# Substitutions in a minibinder against UPF0342 protein DCE07_07200

The target, UPF0342 protein DCE07_07200 from Bacillota: MSLPGASGIWLIYRFWEEGCRVNAYDCAYELARALKESEEYKKLLEARARVDADPKNKQMFLDFRKCQWEIQKAKALGKDVDENQLRRFEQLAELVNLNPAVKELISAEFRFSRLMADIQKILVNTLSEWSQMAGEVLGGDEFKE

The starting binder, 63 residues long: MISKKLKKKMEKLRILKELKKKYKKQIKKKKENGDDDDEELEMELAYATTQILVLMAEIANEQ

Here is the predicted structure of the unmutated complex.
């Protein structure tokens, strides 16, 4: 480095350049690879394969998730949940609890969903200046009602 | 121009976003009352969050 008075500025600029060369897309692909190799994802695929191997277990899983979705949809729309649907959901939940393959798939899905939600929280919390600005534009009422 | 399949996905996305809002509100109210360990409710929020992410990716890929 030929300029003594400029050496510190050049070193600072060089560190800036090297830090800025790591781009978000490359990191996103590395994250996707890490997720694919995670125990949560491996167990999810294993549990899904076991359920899919038996048409009765697959149908039980689908019936449970469909019934769950109809109840969740009613709650989201502010509607009363049909008592017959609640009774059916309770019956399906009992059958799932007695079925090791389907029960494990439900559990594996929640564990993987927790991992994905935690990653989203990390991203949102790290970028708090941006998310705070978005809240101010929307009047801060995203969490109301 | 929007296909029937895409419209169904967009409606499900809207419903999931409303569901997520309700879960966050319920969690906030429980924390205000000192009840901050409702693990089932946190897991339902996590599941809804993941479903939203997958559905947004599917919609983007179909456009």

The site is mostly helical. Binder helix 1 lies against target W69, Q72, K73, K75 and A76, while helix 2 meets R65, Q72, F110, S113, R114 and M116. All structures and binding outcomes here are computed, not measured. Each candidate makes substitutions in the binder and is compared with the reference, the best design so far.

## T49A/T50N/L53R

Binder T49 grazes target Q120, T50 hydrogen-bonds to the S113 backbone, and L53 rests on M116. Do these substitutions hurt binding?

Result: No, predicted binding is essentially unchanged. R53 hydrogen-bonds to Q120 and the S113 backbone, but N50 makes no such bond, and the binder shifts, costing its Y47 a bond to target R65. Gains and losses may cancel.

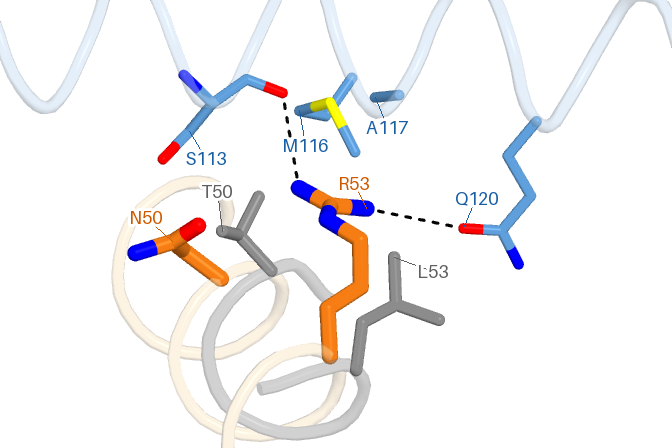
L53R and T50N near S113, M116 and Q120, with old side chains gray, new ones orange and target residues blue. Only one of the repeated predictions is pictured each time, with dashes for its possible hydrogen bonds; the description keeps to bonds found in a majority of the models.

## R14E/Y23Q/A46G

Binder R14 and Y23 only brush target L77 and Q72, while A46 sits against S113 and R114. Does binding get worse or better?

Result: Worse, most likely. The model cannot place this binder reliably. Glycine may loosen helix 2, though no substitution is tested alone.

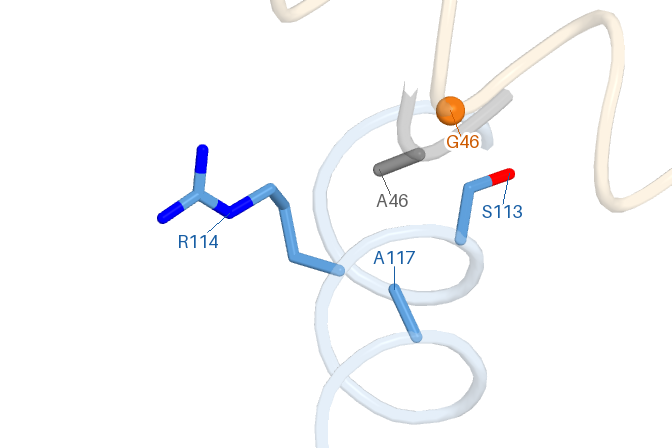
A46G beside target S113, R114 and A117.

## K22Q/T49I

Binder K22 lies against target K75 and A76, and T49 skims Q120. Does this candidate lose or gain affinity?

Result: It gains predicted affinity and becomes the reference. Q22 hydrogen-bonds to the K75 backbone, and I49 settles on A117. Removing a positive charge beside a lysine and covering a nonpolar spot could both help.

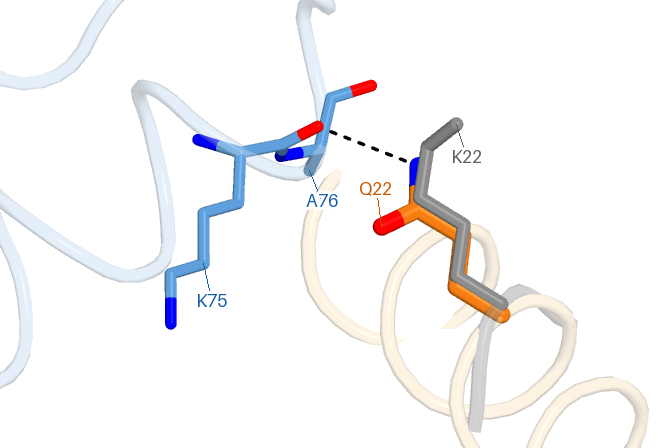
K22Q beside target K75 and A76.

## I15W/Q22W/T50L

Binder I15 contacts target W69 and K73, while Q22 and T50 hydrogen-bond to K75 and S113. Is the change harmful?

Result: Yes, predicted binding is far worse, and no dependable complex emerges. Two tryptophans may crowd helix 1, and leucine cannot replace threonine's hydroxyl.

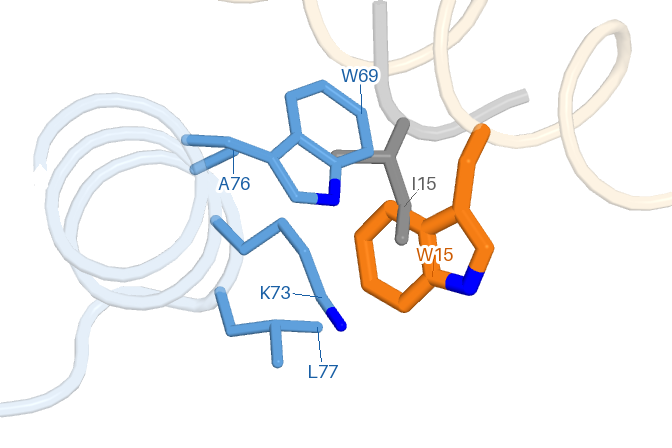
I15W among target W69, K73, A76 and L77.

## R14K/I15L

Binder R14 just reaches target L77, and I15 leans on W69 and K73. Is binding worse or better?

Result: Most likely neither. K14 has no lasting contact, while L15 touches W69, K73, A76 and L77. Either aliphatic side chain seems to suit this patch.

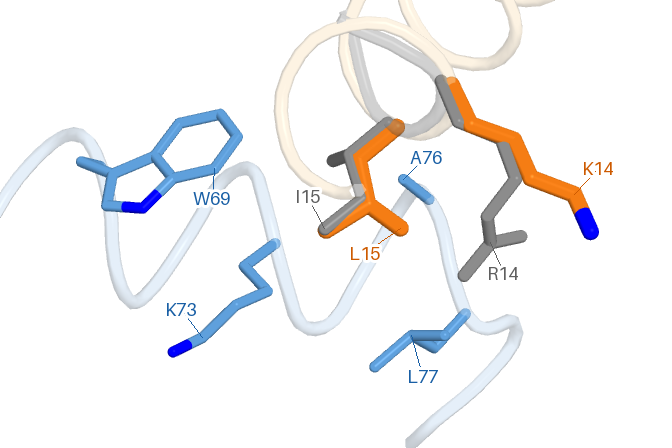
I15L and R14K near target W69, K73, A76 and L77.

## M43D/E44Q

Binder M43 rests on target F110, and E44 has no stable partner in this reference. Is affinity lost or gained?

Result: The prediction is a gain, and this becomes the reference. D43 keeps the F110 contact and forms a salt bridge with R114. Q44 touches F110 and hydrogen-bonds to Q72. These pairings plausibly outweigh binder T50's lost bond to the S113 backbone.

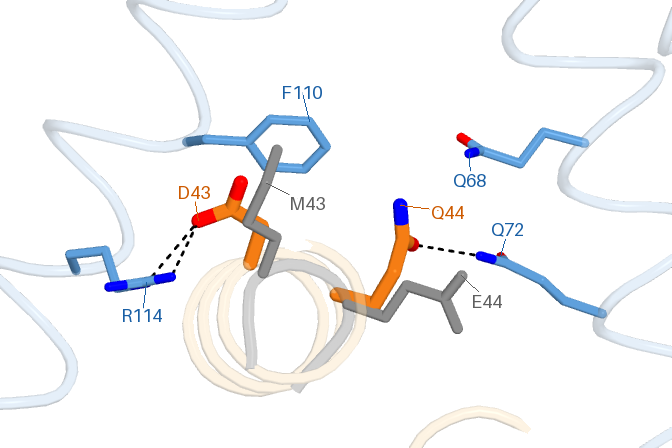
E44Q and M43D near target Q72, F110 and R114.

## I49V/L53F

Binder I49 covers target A117, and L53 now only grazes M116 and Q120. Does this pair hurt binding?

Result: No, computed binding is about the same. V49 still covers A117, F53 lies on M116, and binder T50 regains its backbone bond. The added contacts bring no clear benefit.

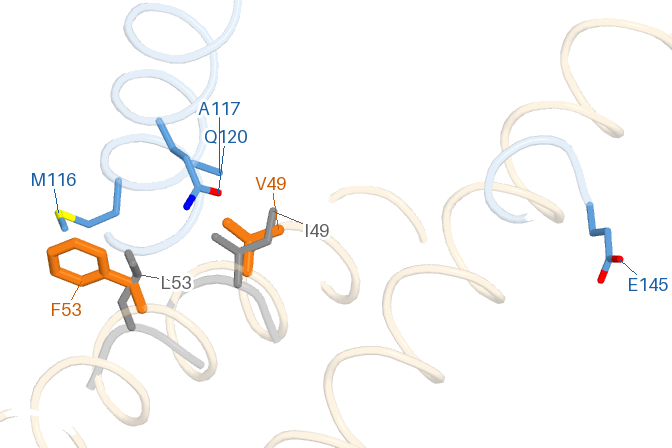
I49V and L53F near target M116, A117 and Q120.

## Y23H/L53E

Binder Y23 now hydrogen-bonds to target Q72, and L53 skirts M116 and Q120. Does binding weaken or strengthen?

Result: It most likely weakens. H23 loses hold of Q72, and E53 hydrogen-bonds to Q120. The lost contact, or a carboxylate near the nonpolar M116, may be responsible.

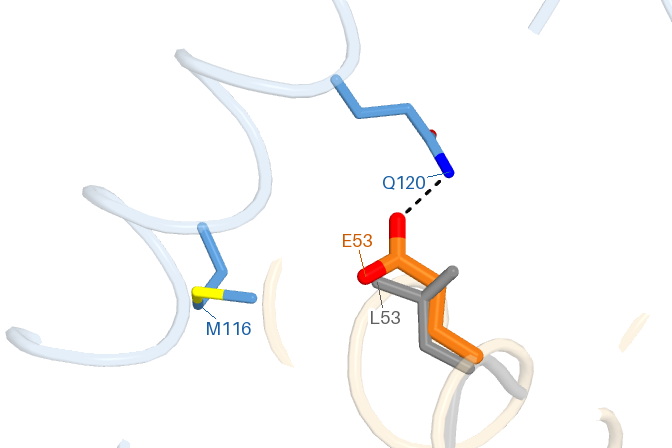
L53E beside target M116 and Q120.

## K12R/E18I/V54F

Binder K12 touches target W69, E18 touches A76, and V54 makes no regular contact. Does affinity fall or rise?

Result: Predicted affinity rises, making this the reference. R12 and I18 keep the same partners, while F54 reaches F112 and M116. Binder Q22 and T50 pick up bonds to the A76 and S113 backbones. Better nonpolar coverage is a likely reason, though the three substitutions cannot be separated.

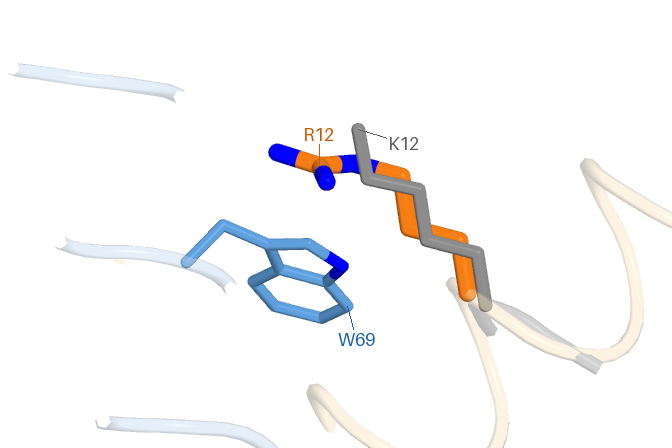
K12R beside target W69.

## Y23W/E42L

Binder Y23 hydrogen-bonds to target Q72, and E42 is at the fringe of R114. Does binding suffer?

Result: No, the prediction hardly moves. W23 lies against Q72 without bonding, and L42 stays peripheral. Binder Q22 and Y47 also lose hydrogen bonds. The tyrosine's bond appears dispensable, at least when a large ring keeps the contact.

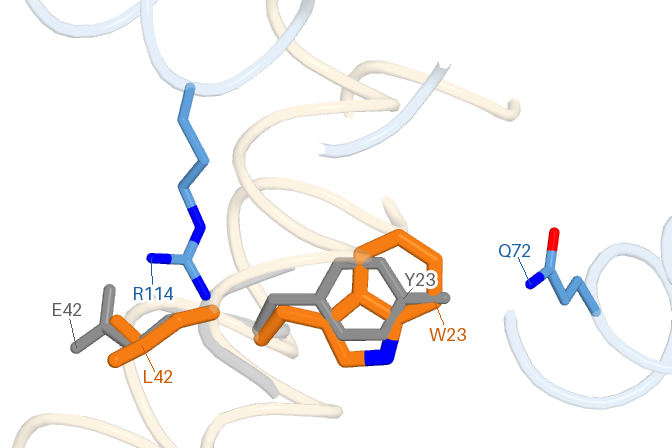
Y23W and E42L near target Q72 and R114.

## E42K/A46S

Binder E42 has slight contact with target R114, and A46 nestles against S113 and R114. Worse or better?

Result: Most likely neither. K42 remains marginal, which may explain why reversing its charge is tolerated. S46 is small and keeps alanine's contacts.

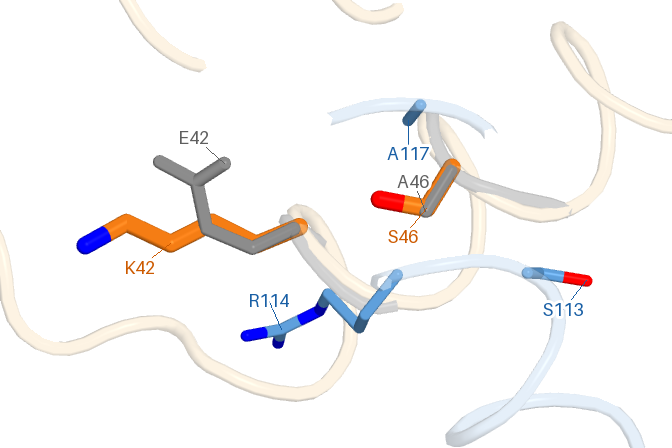
A46S and E42K near target S113 and R114.

## K5E/N33A/M56R

Binder K5, N33 and M56 have no persistent target contacts. Does this candidate lose or gain affinity?

Result: Neither gain nor loss is predicted. The replacements also stay clear of the target.

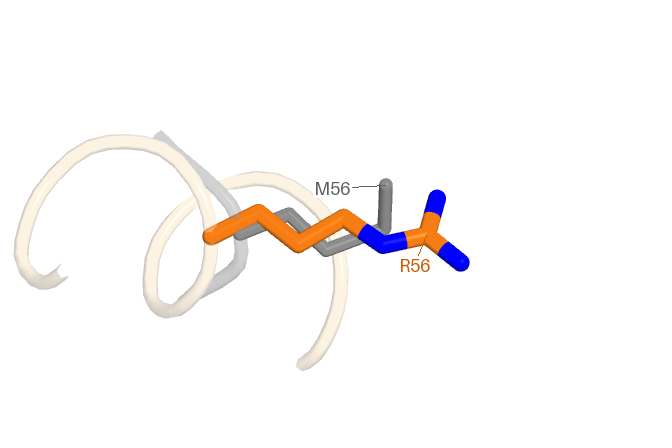
M56R, with no target residue close enough to draw.

## Q26E/D43N/Y47F

Binder Q26 has no regular partner, and D43 pairs with target R114. Y47 hydrogen-bonds to R65 and also contacts E109, F110 and S113. Do the substitutions hurt?

Result: No, modelled binding is essentially unchanged. E26 stays free, N43 hydrogen-bonds to R114, and F47 keeps all four neighbors, though binder E39 loses a backbone bond to R114. Neither the charge at 43 nor the hydroxyl at 47 seems essential.

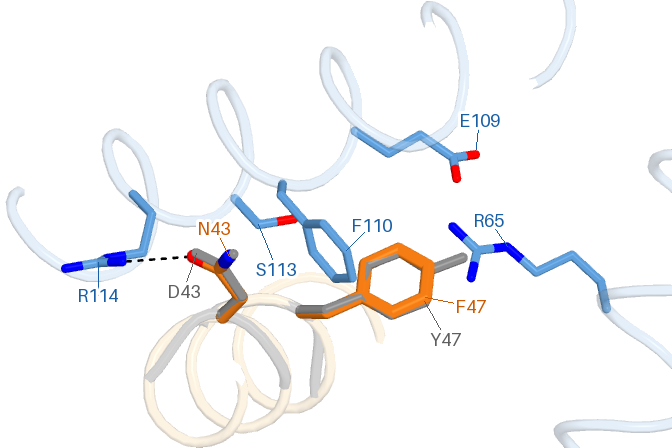
Y47F and D43N near target R65, E109, F110 and R114.

## Y47E/I49Y/T50N

Binder Y47 spans target R65, E109, F110 and S113. I49 covers A117, and T50 bonds to S113 and touches M116. Does binding get worse or better?

Result: Worse, most likely. E47 forms a salt bridge with R65 but sits near the like-charged E109. Y49 extends to Q120 and K121, and N50 still bonds to S113, yet binder Y23 and Q44 both lose their bonds to Q72. Trading the ring at 47 for a charge is a plausible cause.

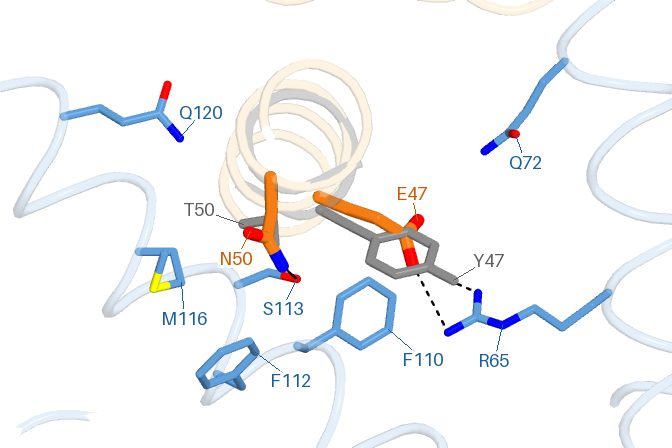
Y47E and T50N near target R65, F110, S113 and M116.

## R12W/Q22I/Y47S

Binder R12 lies on target W69, Q22 bonds to the A76 backbone, and Y47 reaches from R65 to S113. Is affinity lost or gained?

Result: The predicted loss is large. W12 still meets W69, but I22 only skims K75 and A76, and S47 retains just F110. Losing both the ring and the backbone bond probably contributes.

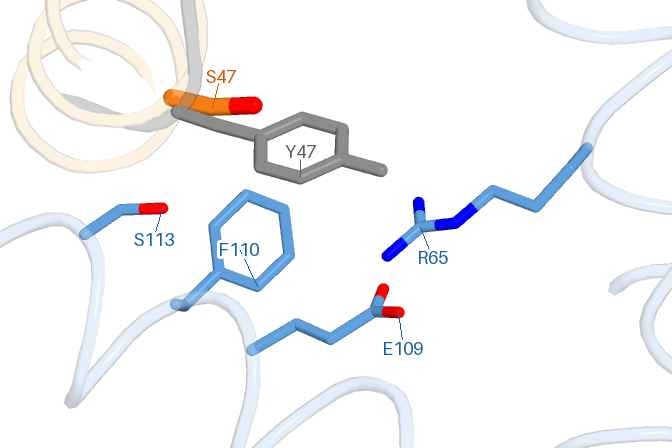
Y47S among target R65, E109, F110 and S113.

## I15H/I18V

Binder I15 contacts target W69, K73 and L77, and I18 rests on A76. Does this pair hurt binding?

Result: Yes, predicted binding is far worse. Both residues keep their partners, and H15 adds A76, but binder Q22 loses its backbone bond. The contacts alone explain little of so large a drop; polar histidine may suit this largely nonpolar patch poorly.

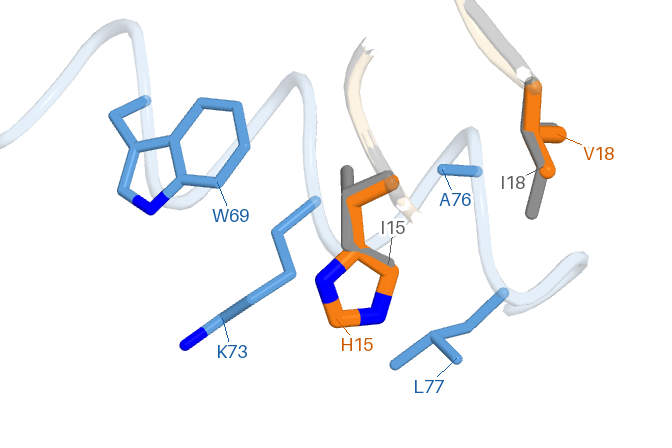
I15H and I18V near target W69, K73, A76 and L77.

## What this target wants from a binder

The best design carries K12R/E18I/K22Q/M43D/E44Q/T49I/V54F. It is predicted to bind far better than the start, with a confidently modelled interface.

Its sequence: MISKKLKKKMERLRILKILKKQYKKQIKKKKENGDDDDEELEDQLAYAITQILFLMAEIANEQ

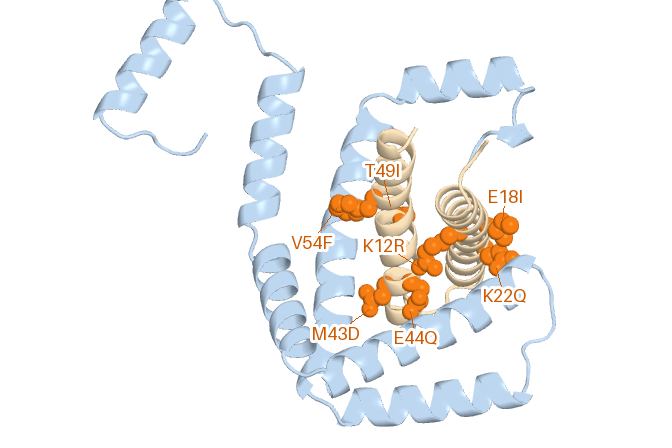
The final complex, with the target pale blue, the binder pale orange and the changed side chains as orange spheres.

On binder helix 1, the predictions favor isoleucine or leucine at 15, with R12, L16, I18 and L19 completing the cover over target W69 and A76. They favor glutamine at 22 to reach the target backbone and a large aromatic at 23 against Q72.

On helix 2, they favor aspartate or asparagine at 43 facing R114, glutamine at 44 facing Q72, and alanine or serine at 46. An aromatic ring at 47 spans R65 to S113, isoleucine or valine at 49 covers A117, threonine at 50 bonds to S113, and phenylalanine at 54 meets F112 and M116. Positions 5, 26, 33, 42 and 56 appear tolerant.

The predictions argue against tryptophan or histidine at 15, nonpolar residues at 22, smaller polar residues at 23, glycine at 46 and losing the ring at 47. Each was tried only alongside other substitutions, so these cautions remain inferences.